Designing a nanobody against acylphosphatase

The target is acylphosphatase from Hyphomicrobiales: MRARATMVFRGVFAPESFAEFMRHRAARLSIAARPRRLEDARIEVEVEGDADLVDMFEMACSLGPLDCLVLDVERVGSEPGSRR

The starting nanobody, numbered sequentially along its chain, is: EVQLVESGGGLVQAGGSLRLSCAASGFTIGGNAMDWYRQAPGKQRVVVASIVGKSWRDYSNSVKGRFTISRDNAKNTVYLQMNSLKPEDTAVYYCAAYDFSSDPDAYDYWGQGTQVTVSS

A model of the two together, with the target as the first chain:
């Protein structure tokens, strides 16, 4: 099953480090991840792919790289096949 | 109201260069995600470049190494420098902005597009 969602991570970030972490994990999982906001306290990423692999991406990003602290994650707009 | 206006398109010979501009009004580009898309005749609109935050940039494989996305916040404008153009780059190019002030169901904003035609 495919999923499409925007993930909102809240915490304390090195934004460029977190973005590179996301790129690396998305590539390994063969999912699309497009950063939409990269800030010190908030990261937003649009994600699309197999639902189980998207779940794995979320879990991996919740740990994050050593220079980031993830305090919260939520999904918004997670309907399969949603398009603009 | 938010408006995105693309410019800089035109006719160019293969191997040539063009610089597209996307001037934004009604919001400050700042660190928001800004994309360039293109739509070739008879094909779907696809992303070719993105700029997000301070320095994050990403490109499609078909344009990587030839195109460069950039931003000038003083002019509230995003650019696409297109070098080594090929006939396959012929398309309408669109600028798109992420709506960071809206809820998750908000739509991105789009410009009207600028035509790029690369002759062989």
């Amino acid at each position: 099953m495919r999923a499409r969602a925007t993930m909102v991570f809240r915490g304390v970030f090195a934004p460029e480090s977190f973005a590179e972490f996301m790129r690396h994990r998305a590539a390994r999982l063969s999912i699309a991840a497009r950063p939409r906001r990269l800030e010190d306290a908030r990261i937003e990423v649009e994600v699309e792919g197999d639902a189980d692999l998207v779940d794995m991406f979320e879990m991996a990003c919740s740990l994050g790289p050593l220079d980031c602290l993830v305090l919260d994650v939520e999904r918004v707009g997670s309907e399969p096949g949603s398009r603009r | 109201e938010v408006q995105l206006v693309e410019s800089g398109g035109g006719l160019v010979q293969a191997g040539g260069s063009l610089r597209l501009s996307c001037a934004a009004s009604g919001f400050t580009i700042g660190g928001n995600a800004m994309d360039w898309y293109r739509q070739a005749p008879g094909k779907q609109r696809v992303v070719v470049a993105s700029i997000v935050g301070k320095s994050w940039r990403d490109y499609s494989n078909s344009v990587k190494g030839r195109f460069t996305i950039s931003r000038d916040n003083a002019k509230n404008t995003v650019y696409l420098q297109m070098n080594s153009l090929k006939p396959e780059d012929t398309a309408v190019y669109y600028c798109a902005a992420y709506d960071f002030s809206s809820d998750p169901d908000a739509y991105d904003y789009w410009g009207q597009g600028t035509q790029v035609t690369v002759s062989s």

All structures and binding effects described here are computed predictions, not measurements.

Is the Val52Gln + Trp56Met candidate predicted to bind worse than the starting nanobody? Yes, far worse. Binder Val52 originally rests against target residues Pro35 to Leu38, and binder Trp56 covers the target's Ala19, Glu20, Arg23, Pro35 and Leu38. The candidate cannot be placed reliably on the target. Losing hydrophobic surface is a plausible cause, though neither change is tested alone.

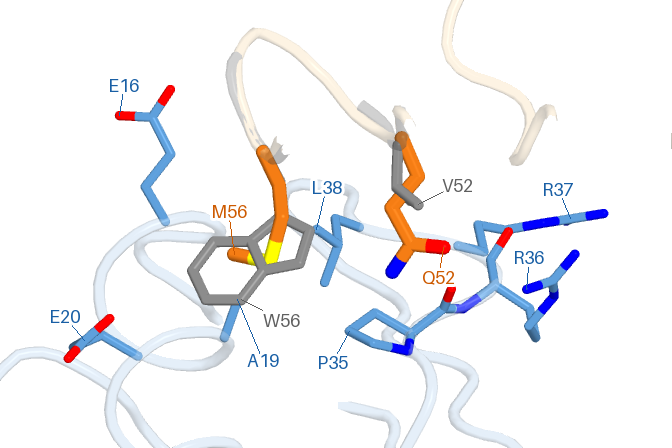
Trp56Met + Val52Gln is overlaid on the earlier pose near target Ala19 and Pro35 to Leu38, with old side chains gray, new ones orange and target residues blue. Dashes in these pictures mark polar contacts in a single prediction; a bond that most other predictions lack is treated as absent in the text.

Is predicted binding preserved, improved or reduced following Asp35Ala? Reduced. Binder Asp35 forms salt bridges with target Arg34 and Arg36, whereas the small, uncharged alanine makes no lasting contact. The nanobody shifts, and its Asp58 loses a salt bridge to target Arg23. This suggests that the acid helps hold the whole binder in position.

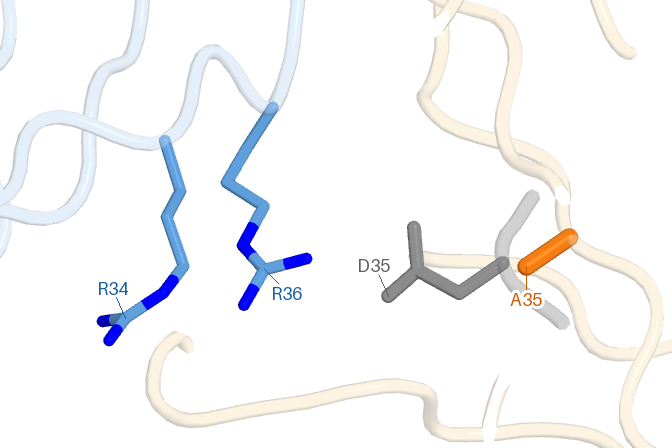
Asp35Ala is shown beside target Arg34 and Arg36.

Does Trp56Pro + Phe100Glu gain or lose modelled affinity? It loses a great deal. The changes remove the binder's broad Trp56 contact and the ring that its Phe100 lays against target Arg37, and no dependable complex emerges. Proline may also distort the CDR2 loop, but either change could be responsible.

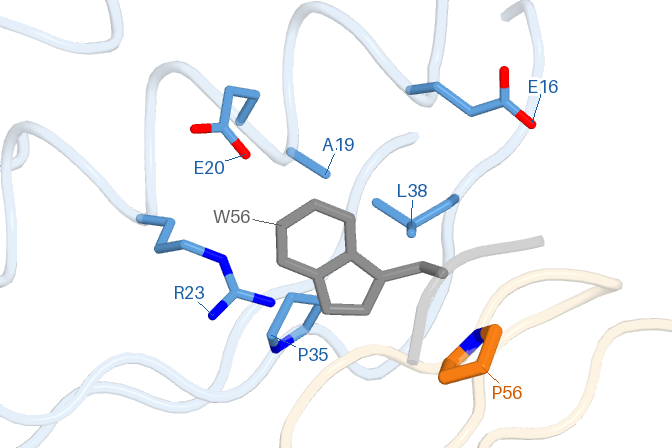
Trp56Pro is overlaid on the earlier pose near target Ala19, Glu20, Arg23 and Leu38.

Going by predicted binding, would one regret ordering Trp56Tyr + Asp58Glu + Ala106Pro? Not really, as it is about unchanged. Binder Tyr56 keeps contact with target Ala19, Pro35 and Leu38 and adds a backbone hydrogen bond with target Glu16, so another aromatic ring seems acceptable here. Binder Glu58 lacks the salt bridge to target Arg23, and position 106 makes no stable contact either way. The starting design remains the parent sequence.

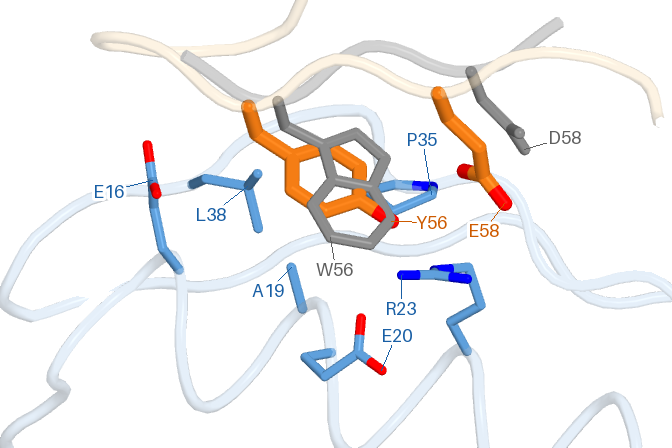
Trp56Tyr + Asp58Glu is shown with target Glu16, Ala19, Arg23 and Pro35.

Is it true that Asp35Gln would leave binding unaffected? No, binding is predicted to drop sharply. Glutamine can form hydrogen bonds, but it is longer than aspartate and has no charge to pair with target Arg34 and Arg36. The candidate finds no convincing binding position, which suggests that polarity alone is insufficient here.

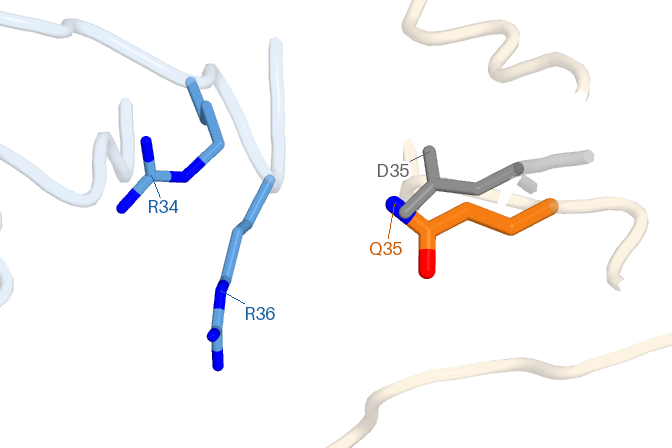
Asp35Gln is shown beside target Arg34 and Arg36.

Does Asp58Glu + Ser101Glu + Pro104Tyr undermine what the parent sequence does well? No, it improves predicted binding, and all three changes carry forward. Their own contacts do not explain why: binder Glu58 gives up the bridge to target Arg23, binder Glu101 has no stable partner, and binder Tyr104 only grazes target Val76. The benefit may be indirect, since binder Phe100 moves from target Arg37 to target Glu44 and Val76.

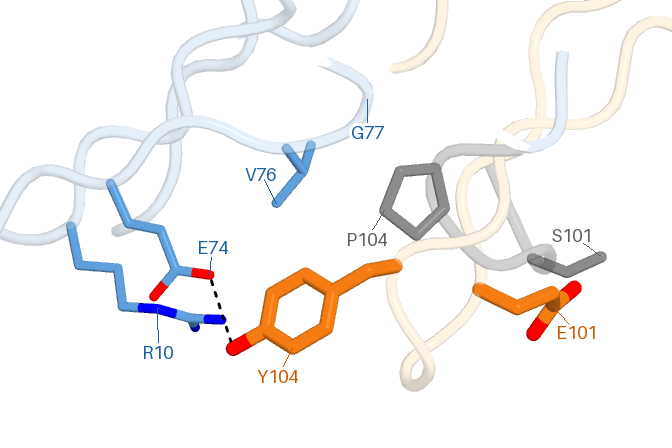
Pro104Tyr + Ser101Glu is shown with target Arg10, Glu74 and Val76.

Is Tyr98Gln + Asp105Asn + Asp108Gln expected to bind worse than the new parent sequence? Yes, much worse. Binder Tyr98, in CDR3, lies against target Arg36 and Glu44 and hydrogen bonds to the latter, while glutamine only brushes target Arg36 and Glu46. Binder position 108 loses a salt bridge to target Arg84, and 105 stays without a partner. The binder's Asp35 and Tyr37 also release target Arg34, so the disruption spreads beyond the changed residues.

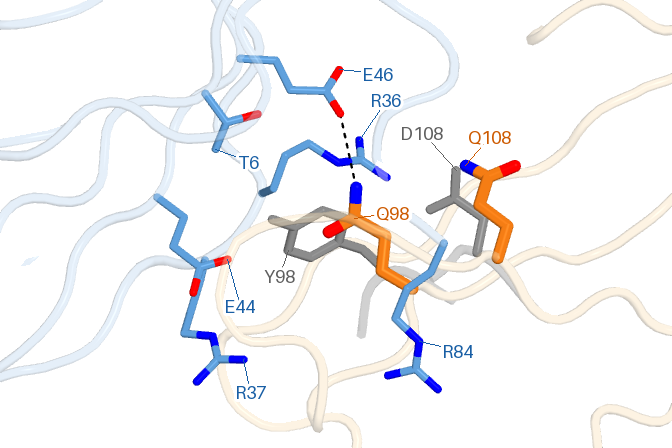
Tyr98Gln + Asp108Gln is shown with target Arg36, Glu44, Glu46 and Arg84.

Does Tyr98Arg preserve, improve or reduce computed binding? It reduces it greatly. Arginine might in principle pair with target Glu44, but it makes no lasting contact, perhaps because target Arg36 repels it. The links to target Arg34 disappear again. This single change points to the tyrosine's ring and hydroxyl as a good match for that site.

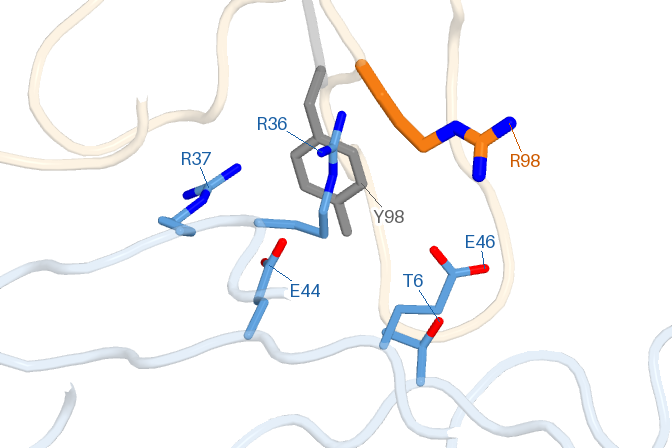
Tyr98Arg is shown with target Arg36, Glu44 and Glu46.

Does Asn32Gln gain or lose predicted affinity? It gains affinity and joins the parent sequence. Binder Asn32, in CDR1, lightly touches target Arg36 and Arg37. Glutamine carries the same amide one carbon farther out and also skims target Glu39. Such faint contacts leave the gain largely unexplained.

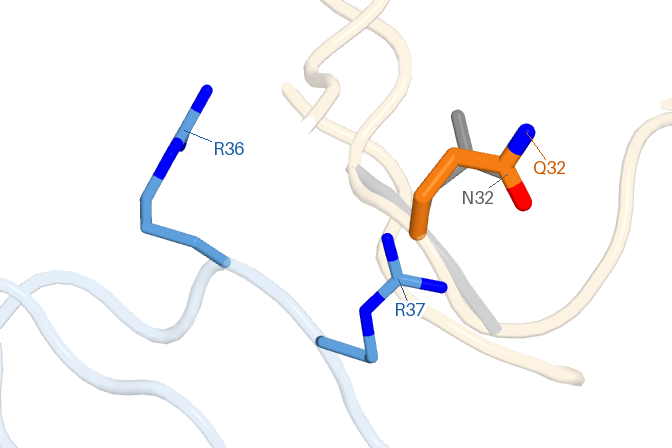
Asn32Gln is shown beside target Arg36 and Arg37.

Would ordering Asp108Leu be a cause for regret? Probably, because predicted binding weakens. Binder Asp108 has no stable contact in this parent sequence, and leucine only just reaches target Arg36. Binder Asp99 gains a salt bridge to target Arg37, but binder Asp35 loses target Arg34 and binder Trp56 loses target Glu20. These indirect losses may outweigh the gain.

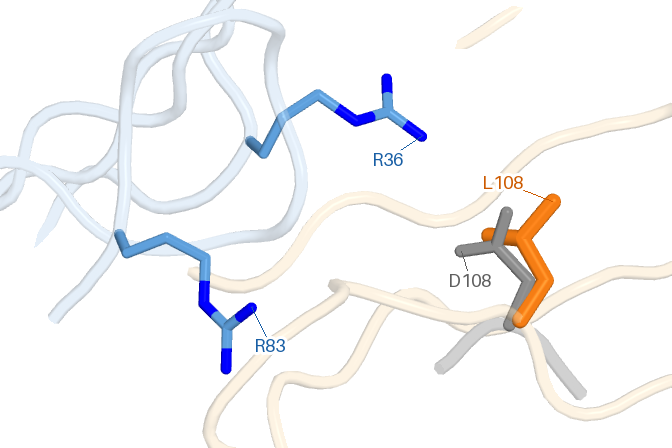
Asp108Leu is shown with target Arg36 and Arg83.

Would Tyr98Ile + Tyr104Thr leave binding unaffected? No, modelled binding falls steeply. Binder Ile98 loses target Glu44 and scarcely meets target Arg36, while binder Thr104 gives up a light touch on target Val76. The nanobody shifts, loosening its Asp35 and Trp56 contacts. The result fits a need for tyrosine at 98, though the second change may contribute.

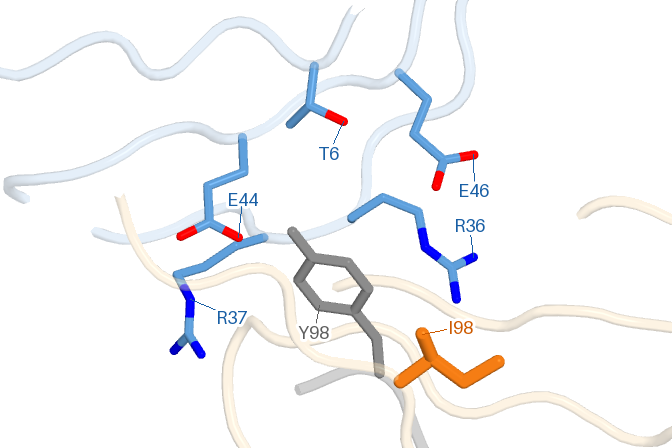
Tyr98Ile is shown with target Arg36, Glu44 and Glu46.

Does Val52Ile + Phe100Arg undermine the parent sequence's predicted binding? No, it builds on it, and both changes are kept. Binder Ile52 retains the contacts with target Pro35 to Leu38 using a slightly larger branched side chain. Binder Arg100 still lies against target Glu44 and now forms a salt bridge with it, while binder Asp103 settles against target Val76. Charge pairing and a snugger fit may both help, but their shares cannot be separated.

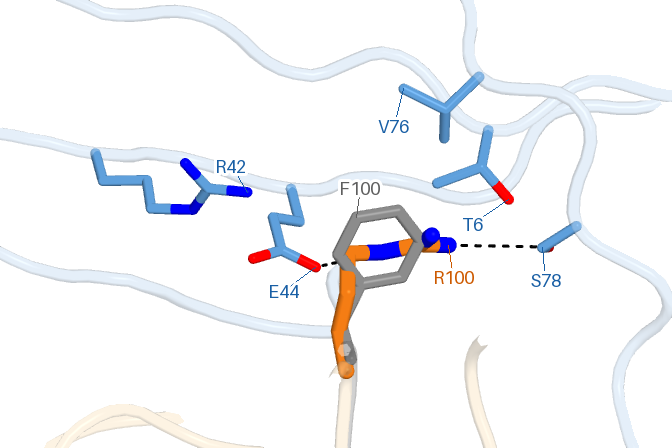
Phe100Arg is shown with target Arg42, Glu44 and Val76.

Is Asp35Glu + Lys54Phe + Tyr98Phe predicted to bind worse than this updated parent sequence? Yes, by a wide margin. Binder Glu35 still bridges target Arg34 and Arg36, and position 54 still only grazes target Glu16. Binder Phe98, lacking the hydroxyl, loses target Glu44. The pose moves and binder Tyr37 loses its hydrogen bond to target Arg34. Either the missing hydroxyl or the longer acid could be upsetting the geometry.

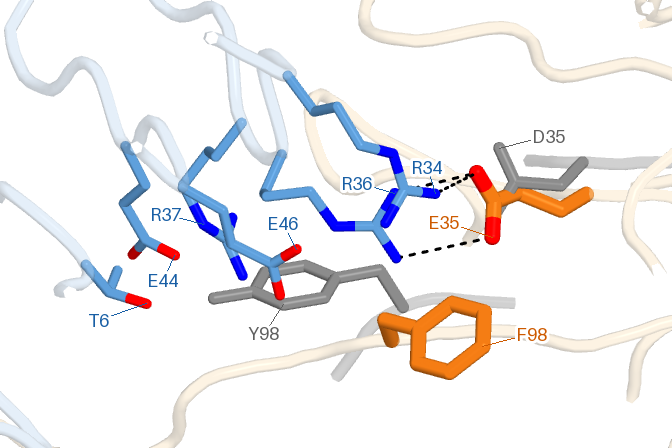
Tyr98Phe + Asp35Glu is shown with target Arg34, Arg36 and Glu44.

Is expected binding preserved, improved or reduced after Trp56Arg + Asp108Thr? Strongly reduced. Binder Arg56 gains a salt bridge to target Glu20 but brings its positive charge close to target Arg23. Binder Thr108 adds backbone hydrogen bonds with target Gly81 and Arg83. These new bonds apparently cannot offset the repulsion, the lost aromatic ring and the looser fit of binder Tyr98 against target Glu44.

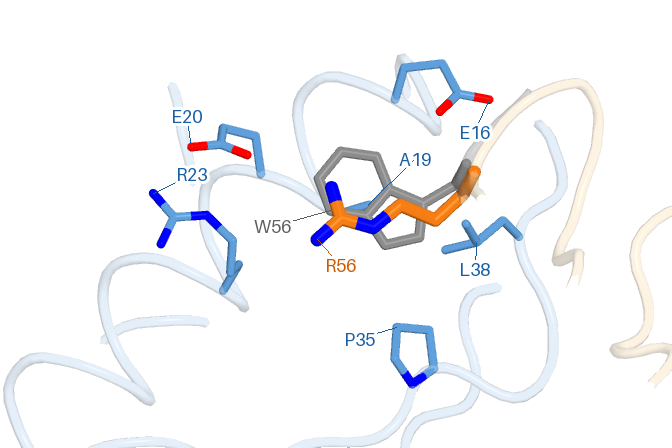
Trp56Arg is shown with target Ala19, Glu20, Arg23 and Leu38.

Does Ser50Met gain or lose computed affinity? It loses heavily. The small binder Ser50 hardly touches target Arg36, whereas methionine presses against target Arg34. Binder Tyr37 loses its hydrogen bond to that arginine, and binder Ile52 comes away from target Arg36 and Arg37. The added bulk seems to crowd out neighboring contacts.

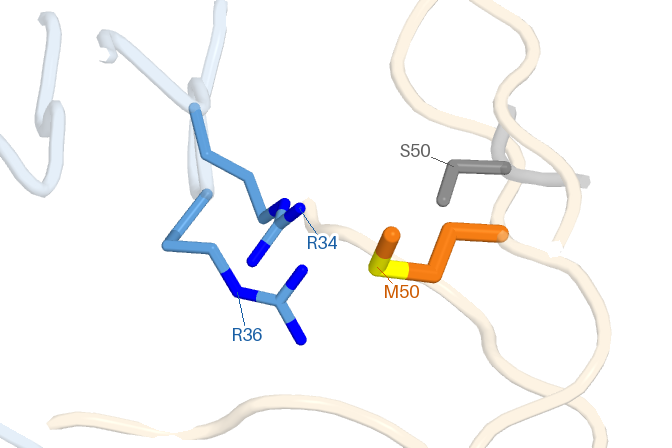
Ser50Met is shown beside target Arg34 and Arg36.

Would one regret ordering Ile52Phe + Asp103Ile? Probably, since predicted binding is far weaker and no reliable placement is found. In the parent sequence, binder Asp103 bridges to target Arg42 and rests on target Val76, despite sitting near the like charge of target Glu74. Isoleucine cannot form that bridge, and phenylalanine at 52 may be too large to fit against target Pro35 to Leu38.

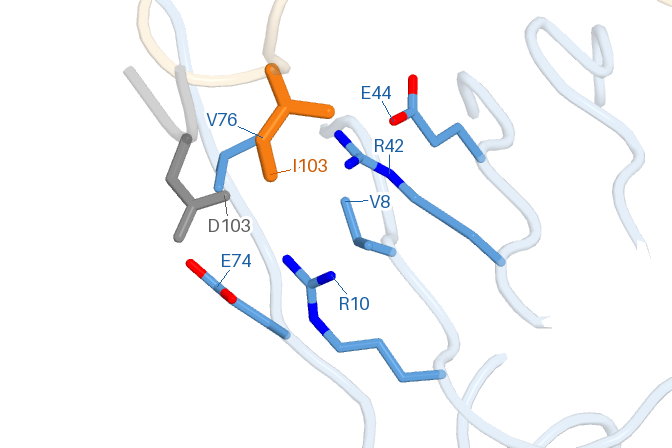
Asp103Ile is shown with target Arg42, Glu74 and Val76.

Is it true that Asp35Pro + Glu58Gly + Tyr98Arg would leave binding unaffected? No, a large drop is predicted, with no credible complex. Proline removes the binder's charge opposite target Arg34 and Arg36, and glycine removes the side chain resting on target Pro35. Arginine replaces the tyrosine bonded to target Glu44, a change that is very damaging on its own in an earlier parent sequence.

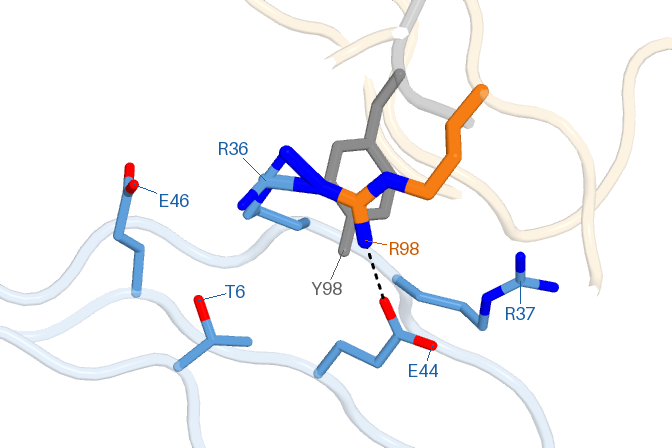
Tyr98Arg is shown with target Arg36, Arg37, Glu44 and Glu46.

Does Ile52Leu + Arg100Lys + Asp103Ser undermine the parent sequence's modelled binding? Yes, severely. Binder Leu52 touches the same target residues as isoleucine. However, binder Lys100 trades the bridge to target Glu44 for a backbone hydrogen bond with target Arg37, and binder Ser103 loses the bridge to target Arg42. Losing these CDR3 charge pairs is a likely cause, though leucine's different shape may matter too.

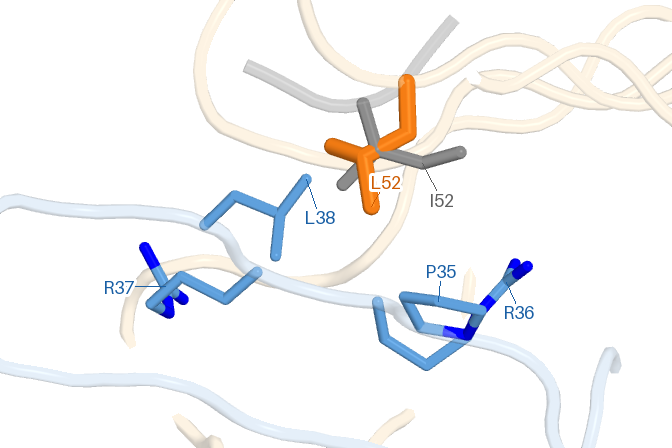
Ile52Leu is shown beside target Pro35, Arg36, Arg37 and Leu38.

Is Gln32Asp + Asp35Gln + Arg100His expected to bind worse than the parent sequence? Yes, far worse, and its position on the target is uncertain. Binder Gln32 makes only light contacts, but the other two changes remove the side chains that pair with target Arg34, Arg36 and Glu44. Given its earlier result alone, Asp35Gln may be enough to explain the loss.

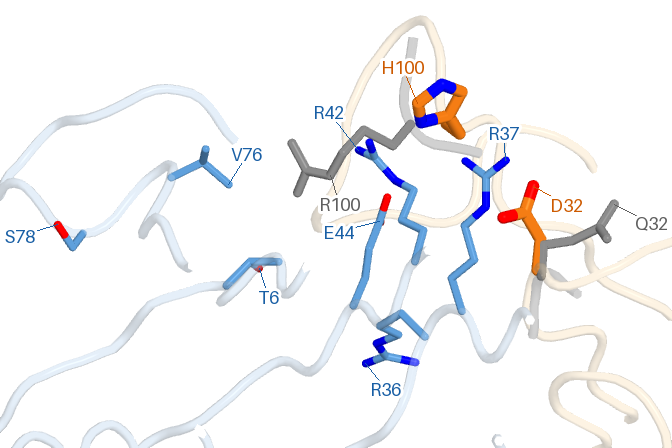
Arg100His + Gln32Asp is shown with target Arg36, Arg37, Arg42 and Glu44.

The best design carries Asn32Gln + Val52Ile + Asp58Glu + Phe100Arg + Ser101Glu + Pro104Tyr. It is predicted to bind far better than the starting nanobody, and its interface is modelled with confidence.

Its sequence is: EVQLVESGGGLVQAGGSLRLSCAASGFTIGGQAMDWYRQAPGKQRVVVASIIGKSWREYSNSVKGRFTISRDNAKNTVYLQMNSLKPEDTAVYYCAAYDRESDYDAYDYWGQGTQVTVSS

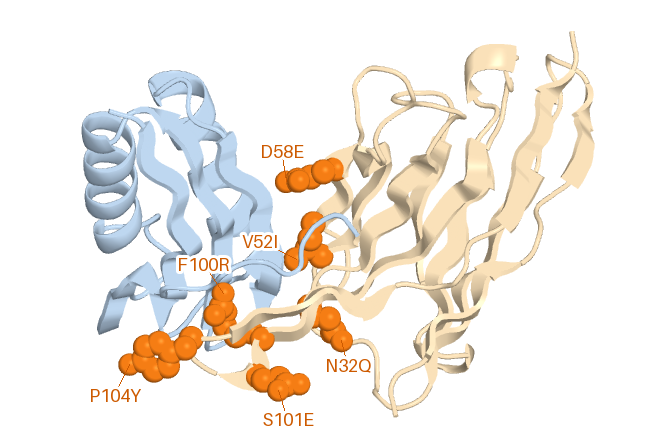
The whole final complex is shown with the target pale blue, the binder pale orange and the side chains that differ from the start as orange spheres.

The predictions favor a binder that grips the target's Arg34 to Leu38 strand with matched charges and closely fitting side chains. Binder position 35 does best as aspartate, paired with target Arg34 and Arg36, while framework Tyr37 also bonds to target Arg34. Binder position 98 does best as tyrosine, lying against target Arg36 and hydrogen bonding to target Glu44. In CDR2, the favored residues are a small one at 50, isoleucine or valine at 52, and tryptophan or perhaps tyrosine at 56, spanning the strand and the neighboring helix. In CDR3, binder Arg100 and Asp103 complement target Glu44 and Arg42, although the evidence for both comes from combined changes.

The same predictions argue against neutralizing binder position 35, replacing the tyrosine at 98, adding bulk at 50 or giving up the aromatic ring at 56. They also counsel caution with similar-looking side chains, and with any new contact gained at the expense of the bonds to target Arg34, Arg36 and Glu44.